Interviewer: The target is a 4-vinyl reductase 4VR domain-containing protein from Actinomycetes: MTMQPMEVYRLWWLHDARWYQGVAKRFGQEVANEINAEALRFVATRVGKQVARAFAKPVNQADAKELAALFERCADIMFPNELRDGGVTALDEELLELTMRQNFAVVMVRMAGSLEGYQCPCTEIHAGWAEGLGVELSENRATGCLRHGDPQCRLLMRVAGTGE

The starting design is a 90-residue minibinder: SERDRERLRKLRMILDAFLILAAYPEYDEMLDELEEILRAGYSGSTSVDEAIRQFREAVEEFLDYLAEKDPRAARNIREGFDEEFRDIDN

Computed backbone of the complex, before any changes:
Amino acid sequence: MTMQPMEVYRLWWLHDARWYQGVAKRFGQEVANEINAEALRFVATRVGKQVARAFAKPVNQADAKELAALFERCADIMFPNELRDGGVTALDEELLELTMRQNFAVVMVRMAGSLEGYQCPCTEIHAGWAEGLGVELSENRATGCLRHGDPQCRLLMRVAGTGE
Amino acid sequence: SERDRERLRKLRMILDAFLILAAYPEYDEMLDELEEILRAGYSGSTSVDEAIRQFREAVEEFLDYLAEKDPRAARNIREGFDEEFRDIDN
Repeated sequence: MTMQPMEVYRLWWLHDARWYQGVAKRFGQEVANEINAEALRFVATRVGKQVARAFAKPVNQADAKELAALFERCADIMFPNELRDGGVTALDEELLELTMRQNFAVVMVRMAGSLEGYQCPCTEIHAGWAEGLGVELSENRATGCLRHGDPQCRLLMRVAGTGE
Repeated sequence: SERDRERLRKLRMILDAFLILAAYPEYDEMLDELEEILRAGYSGSTSVDEAIRQFREAVEEFLDYLAEKDPRAARNIREGFDEEFRDIDN
């Protein structure tokens, strides 16, 4: 039986989610959040390095649209768009925005009754991608969150050295 | 339609959340039913609106059962499910 790539992704996401719940139950959500973010940052850094190596030129020569595409490639490798329904766009020459209209982790923690204690690892993941790509971020923060009733998650990444 | 595919994707995410939260063997029968409902909706054997209705009914029946066995889990899941499902109705 040949499994589709998405079936494989779902199985590993199920493993990750049950692992998170197991840690949260035994050691508390604060510990689970810290372990989750640390693991995801490590993997994100490796992904960023792979994406940087495949890019046709040095990443420090990429413009904002090219940087948005590099970050989106990182996201697609770790979180195929079918699962997050989002993208990365350049808002100006130094500011990037990542959006997600679907976030499986939010659905899971809401149904588990653990939404309040959940800390999204997104800024850590983005920091890992930036590190792997060799990009320094001067801003890395959430501006919208499905956890808080917003219609989508929104996160900003500002590339250092693109100031006024 | 794209709207219908989006609604089915959301139902899939809810089913996957049940898989992650499953704490008892009794979840298996409900999960199997939800899988069949989604399969029928994706294949066109039922309309997406009908799949959504059937999905909701199966979940509500299970949550009524779960409330007797594990009332805290049932309350948490029902609250989260209602919130997530609100987007599917719109």

Where do they meet?

Designer: All structures and binding outcomes here are computed, not measured. The binder's first and fourth helices cover a greasy patch formed by target L14, F104, V107, M108 and M111. Around it lie the target's charged R10, R18, D85 and R110.

Interviewer: What does R12M+E84L do to the binder?

Designer: Predicted affinity falls. M12 still touches target R10, without the like-charge pairing, but L84 gives up the salt bridge to target R110. Binder E83 takes over that bridge, while I14 and F18 lose target M111. Those losses may outweigh the relief.

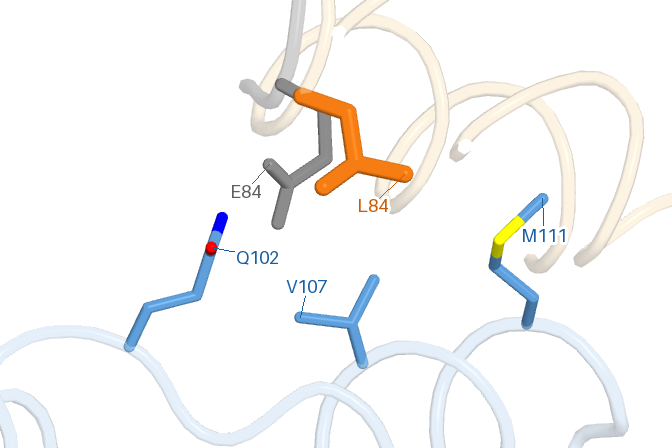
E84L near target Q102, V107 and M111, with the old binder laid onto the new pose, the old side chain gray, the new orange and target residues blue. These views use one predicted model apiece and draw its polar contacts as dashes; the text follows the consensus of the predictions, so the two can differ.

Interviewer: And M13E+L21F?

Designer: Predicted affinity falls sharply, and no reliable pose emerges. M13 lies against target Q102, N103 and F104, and L21 against target M111 and A112. Burying a charge or crowding in a ring could each be responsible.

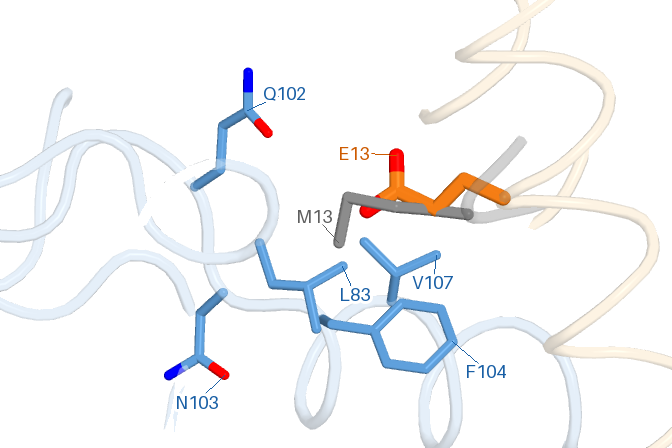
M13E beside target L83, Q102, N103, F104 and V107.

Interviewer: What about I77F alone?

Designer: It lowers predicted affinity and leaves the pose uncertain. I77, on the fourth helix, rests on target M111, and their backbones share a hydrogen bond. A rigid ring may not fit so close in.

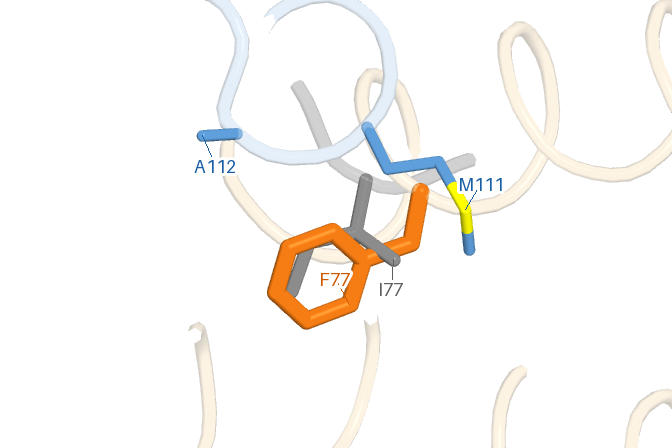
I77F near target M111 and A112.

Interviewer: How does F18K+E83H fare?

Designer: Predicted affinity drops steeply, with no dependable pose. The variant puts a charge where F18 meets the greasy target M111 and removes an acid beside target R110. Either could hurt.

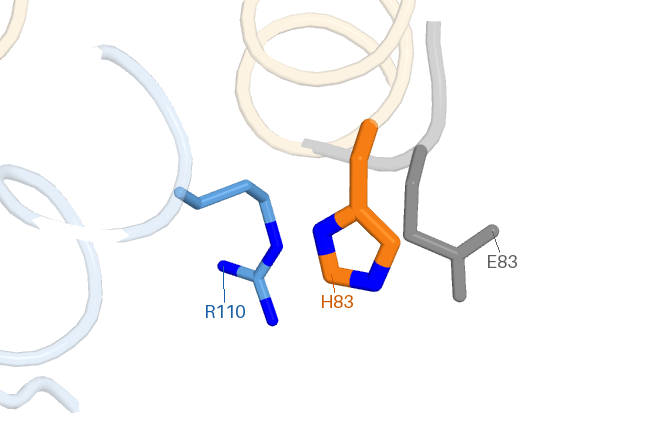
E83H next to target R110.

Interviewer: And M13L+A17S?

Designer: Predicted affinity falls, and the binder's placement is unclear. Branched leucine may not follow methionine's path along target F104, while serine brings a hydroxyl to a nonpolar contact with target M111.

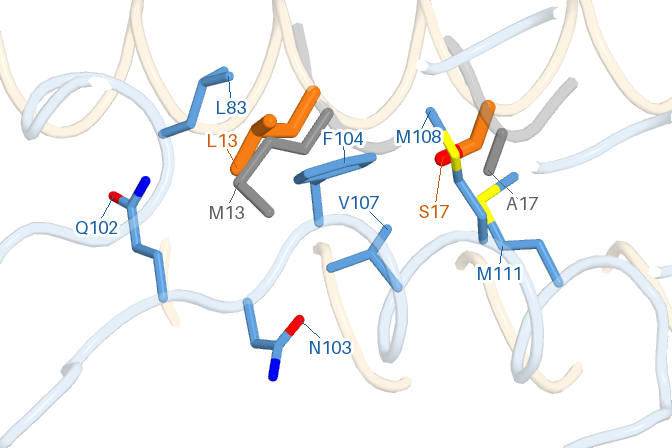
M13L+A17S among target L83, Q102, N103, F104, V107, M108 and M111.

Interviewer: What happens with I20V?

Designer: Predicted affinity rises, making this the reference. Valine loses target F104 but keeps target L14, A17, R18 and M108, including the backbone hydrogen bond to R18. Binder M13 now reaches target W13, and binder A17 reaches target M108, so the smaller side chain may let the first helix settle better.

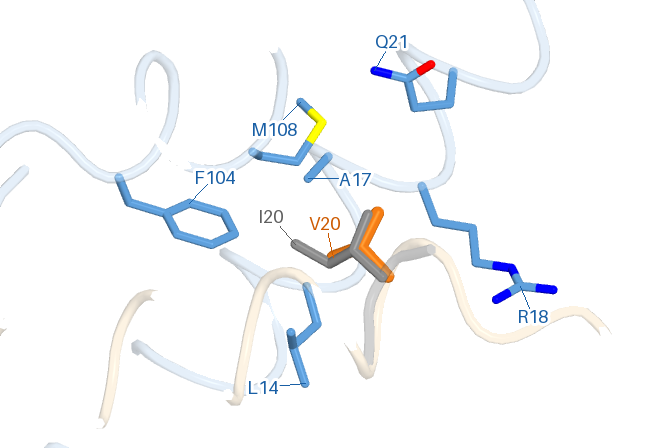
I20V amid target L14, A17, R18, Q21, F104 and M108.

Interviewer: From there, I14E+V20Y+G80Q?

Designer: There is a large fall in predicted affinity and no trustworthy pose. The variant puts an acid by target M111, a big ring in valine's niche, and a side chain where glycine grazes target R110 and M111. Their effects can't be separated.

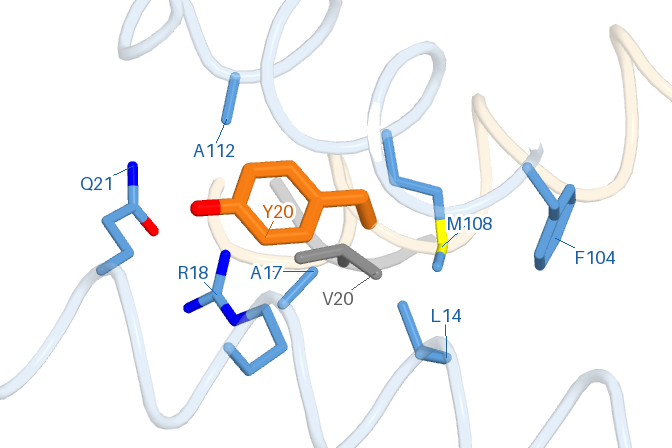
V20Y with target L14, A17, R18, Q21, F104, M108 and A112.

Interviewer: What about G80D+E84V?

Designer: Predicted affinity falls a long way, again without a clear pose. Valine cannot make E84's salt bridge to target R110, and aspartate may be too bulky or polar next to target M111.

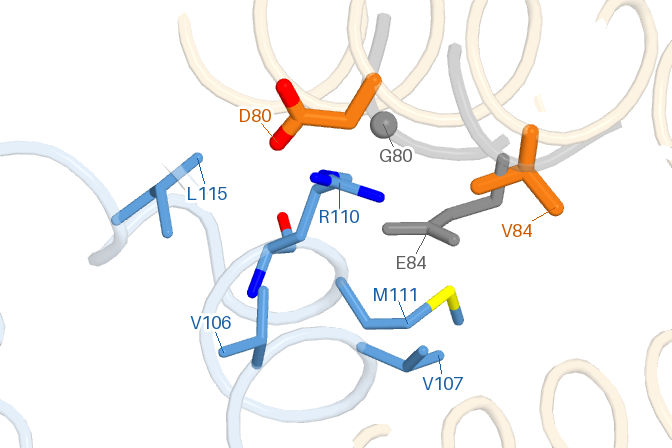
G80D+E84V near target V106, V107, R110, M111 and L115.

Interviewer: And E6R+F18I?

Designer: The pair raises predicted affinity and becomes the reference. E6 sits unfavorably near the acidic target D85, whereas arginine lies against it, though close to the positive target R101. I18 keeps target M111. Binder R9 and N76 gain hydrogen bonds to target Q102 and the backbone of target A112, respectively. Relieved repulsion plausibly helps, but neither change is isolated.

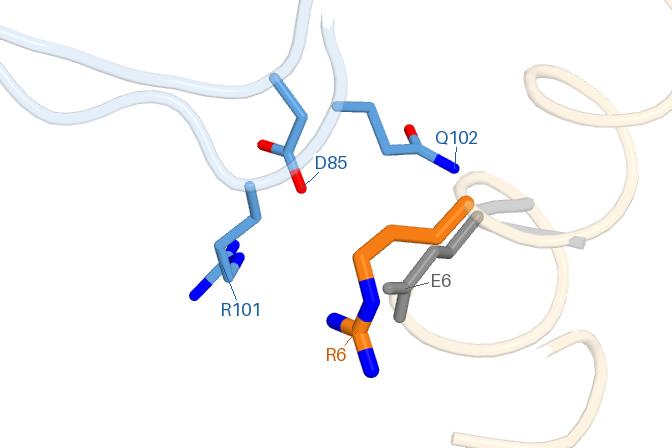
E6R beside target D85, R101 and Q102.

Interviewer: What comes of I14L+V20I?

Designer: Predicted affinity falls heavily. L14 keeps target M111 and I20 regains target F104, but binder R6 and R9 lose their links to target D85, and R9 its hydrogen bond to target Q102. The helix may shift, which fits the earlier preference for valine, though I14L could contribute.

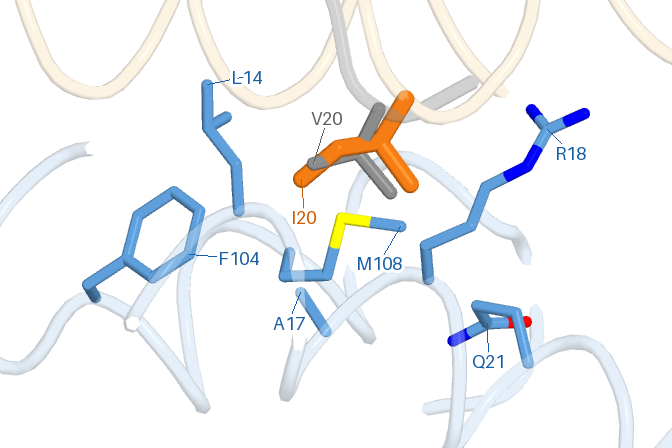
V20I amid target L14, A17, R18, Q21, F104 and M108.

Interviewer: How about D16M+I77M?

Designer: Predicted affinity climbs, and both changes enter the reference. M16 gives up the salt bridge to target R10 but still touches target R10, L14 and F104, and adds target L83. That mostly greasy setting seems to suit methionine. M77 preserves the packing and backbone bond with target M111, perhaps flexing where phenylalanine cannot. Either change may supply the gain.

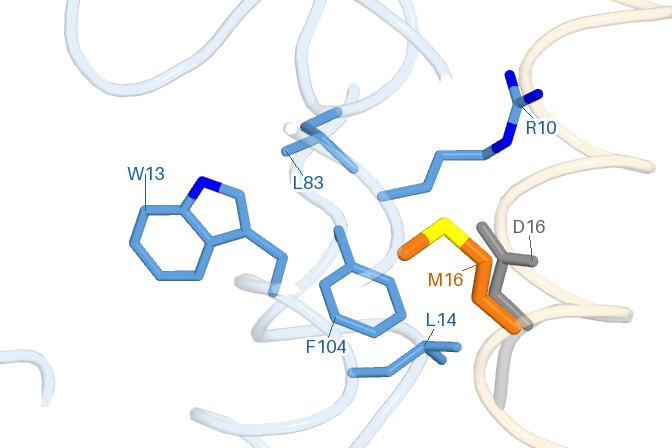
D16M among target R10, W13, L14, L83 and F104.

Interviewer: And A17K+E83W?

Designer: A steep fall in predicted affinity, with the pose unresolved. Binder A17 nestles against target M108 and M111, probably leaving little room for a long, charged lysine. Tryptophan also removes the acid near target R110.

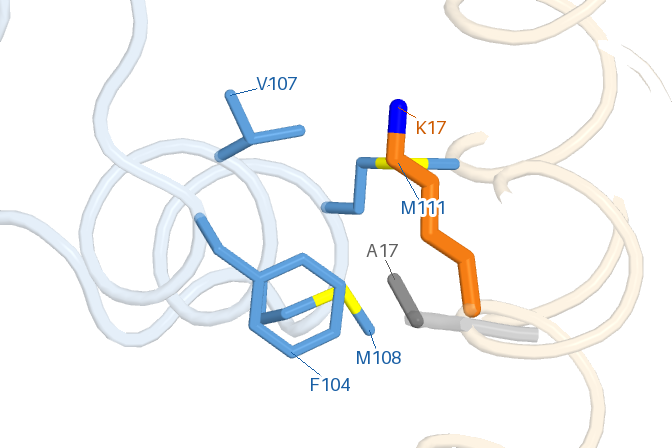
A17K facing target F104, V107, M108 and M111.

Interviewer: What does L21I+D28A do?

Designer: Predicted affinity holds about level, so the reference stays. Isoleucine keeps target M108, M111 and A112 and loses target Q21. Binder position 28 makes no lasting target contact either way.

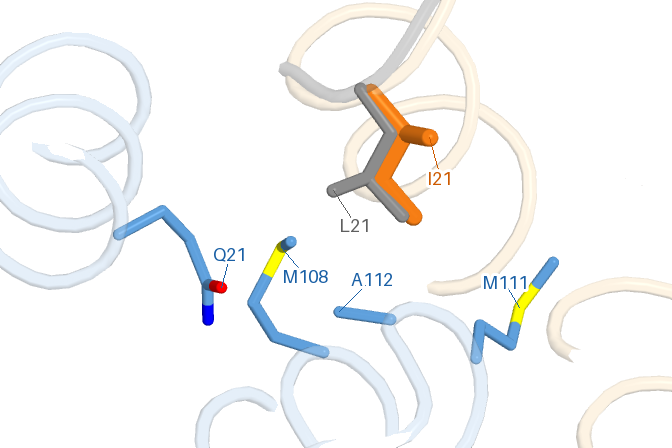
L21I beside target Q21, M108, M111 and A112.

Interviewer: And L11M+L21I+E57A?

Designer: Predicted affinity rises, and the reference takes all three. I21 makes the same contacts as in the previous variant, and binder positions 11 and 57 have no consistent target contact before or after. The contacts don't explain this gain.

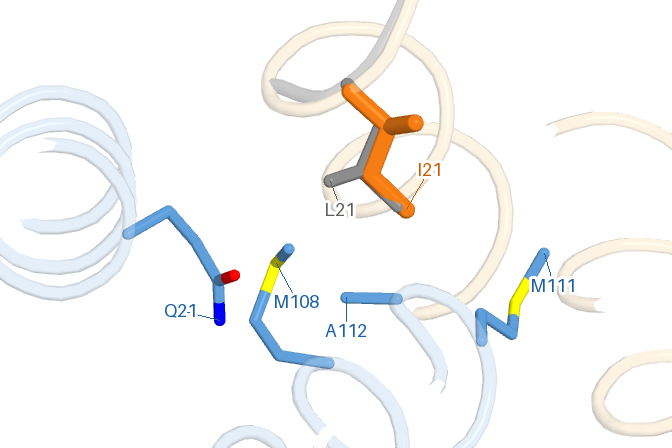
L21I with target Q21, M108, M111 and A112.

Interviewer: What about N76K?

Designer: Predicted affinity falls. Lysine keeps target G113 and adds target A112, but binder R9 trades packing against target Q102 for target N81, and binder R12 loses target E82. A local gain may come at the price of a poorer fit elsewhere.

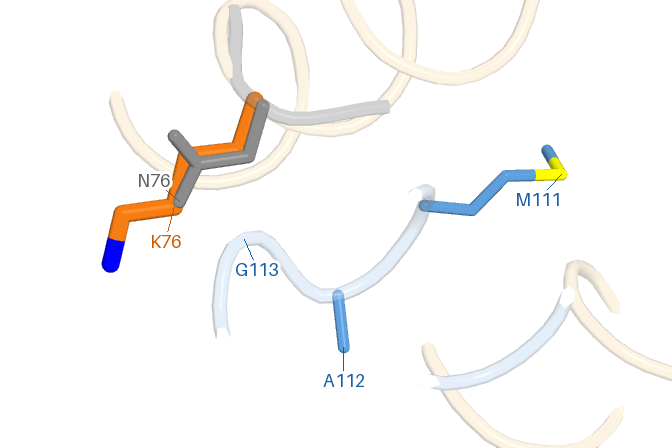
N76K near target M111, A112 and G113.

Interviewer: And R6K+M13A?

Designer: Predicted affinity falls markedly. K6 forms a salt bridge with target D85, but binder R9 loses its own. Alanine keeps only target V107, giving up methionine's contacts with target L83, Q102, N103 and F104. That lost packing is a likely cause, though not an isolated one.

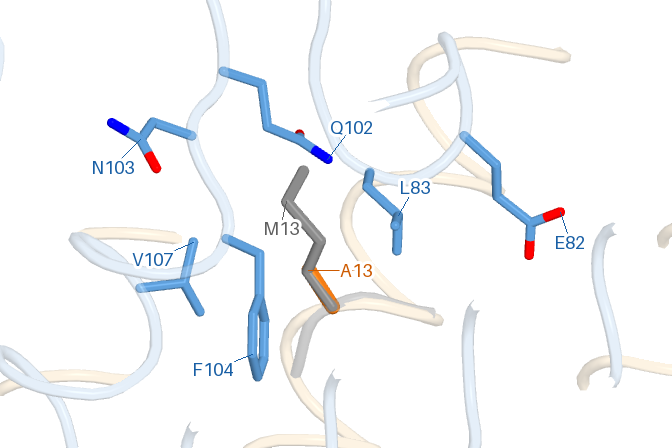
M13A with target E82, L83, Q102, N103, F104 and V107.

Interviewer: Which design is best overall?

Designer: The one carrying E6R+L11M+D16M+F18I+I20V+L21I+E57A+I77M. Its predicted affinity is far above the start's, and its modelled interface is confident.

Its sequence is: SERDRRRLRKMRMILMAILVIAAYPEYDEMLDELEEILRAGYSGSTSVDEAIRQFRAAVEEFLDYLAEKDPRAARNMREGFDEEFRDIDN

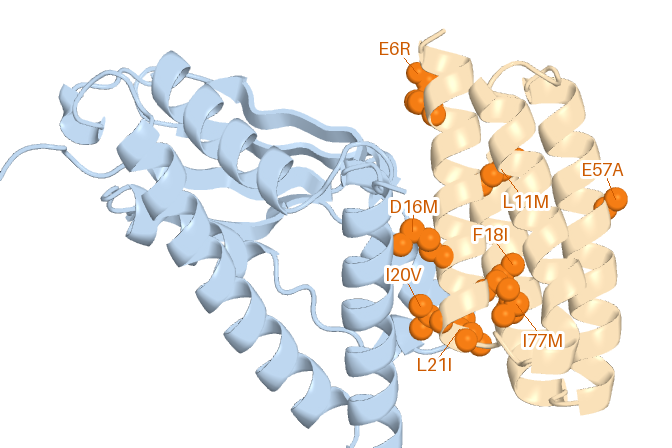
The final complex, with the target pale blue, the binder pale orange and side chains that differ from the start as orange spheres.

Interviewer: So what does this target want from a binder?

Designer: The predictions favor a closely fitted, nonpolar first helix: methionines at binder positions 13 and 16 over target L83 and F104, alanine at 17 against target M108 and M111, and valine at 20 between target L14 and M108. Aliphatic side chains at binder 14, 18, 21 and 77 surround target M111, and 77 adds a backbone hydrogen bond.

At the rim, they favor complementary charge: binder R6 and R9 toward target D85, and binder E83 and E84 toward target R110. They also favor asparagine over lysine at binder 76.

Avoid a ring at binder 77 and extra bulk at 20. Charges in the greasy center and replacements for M13 or the two acids also look risky, although that evidence comes from combined changes.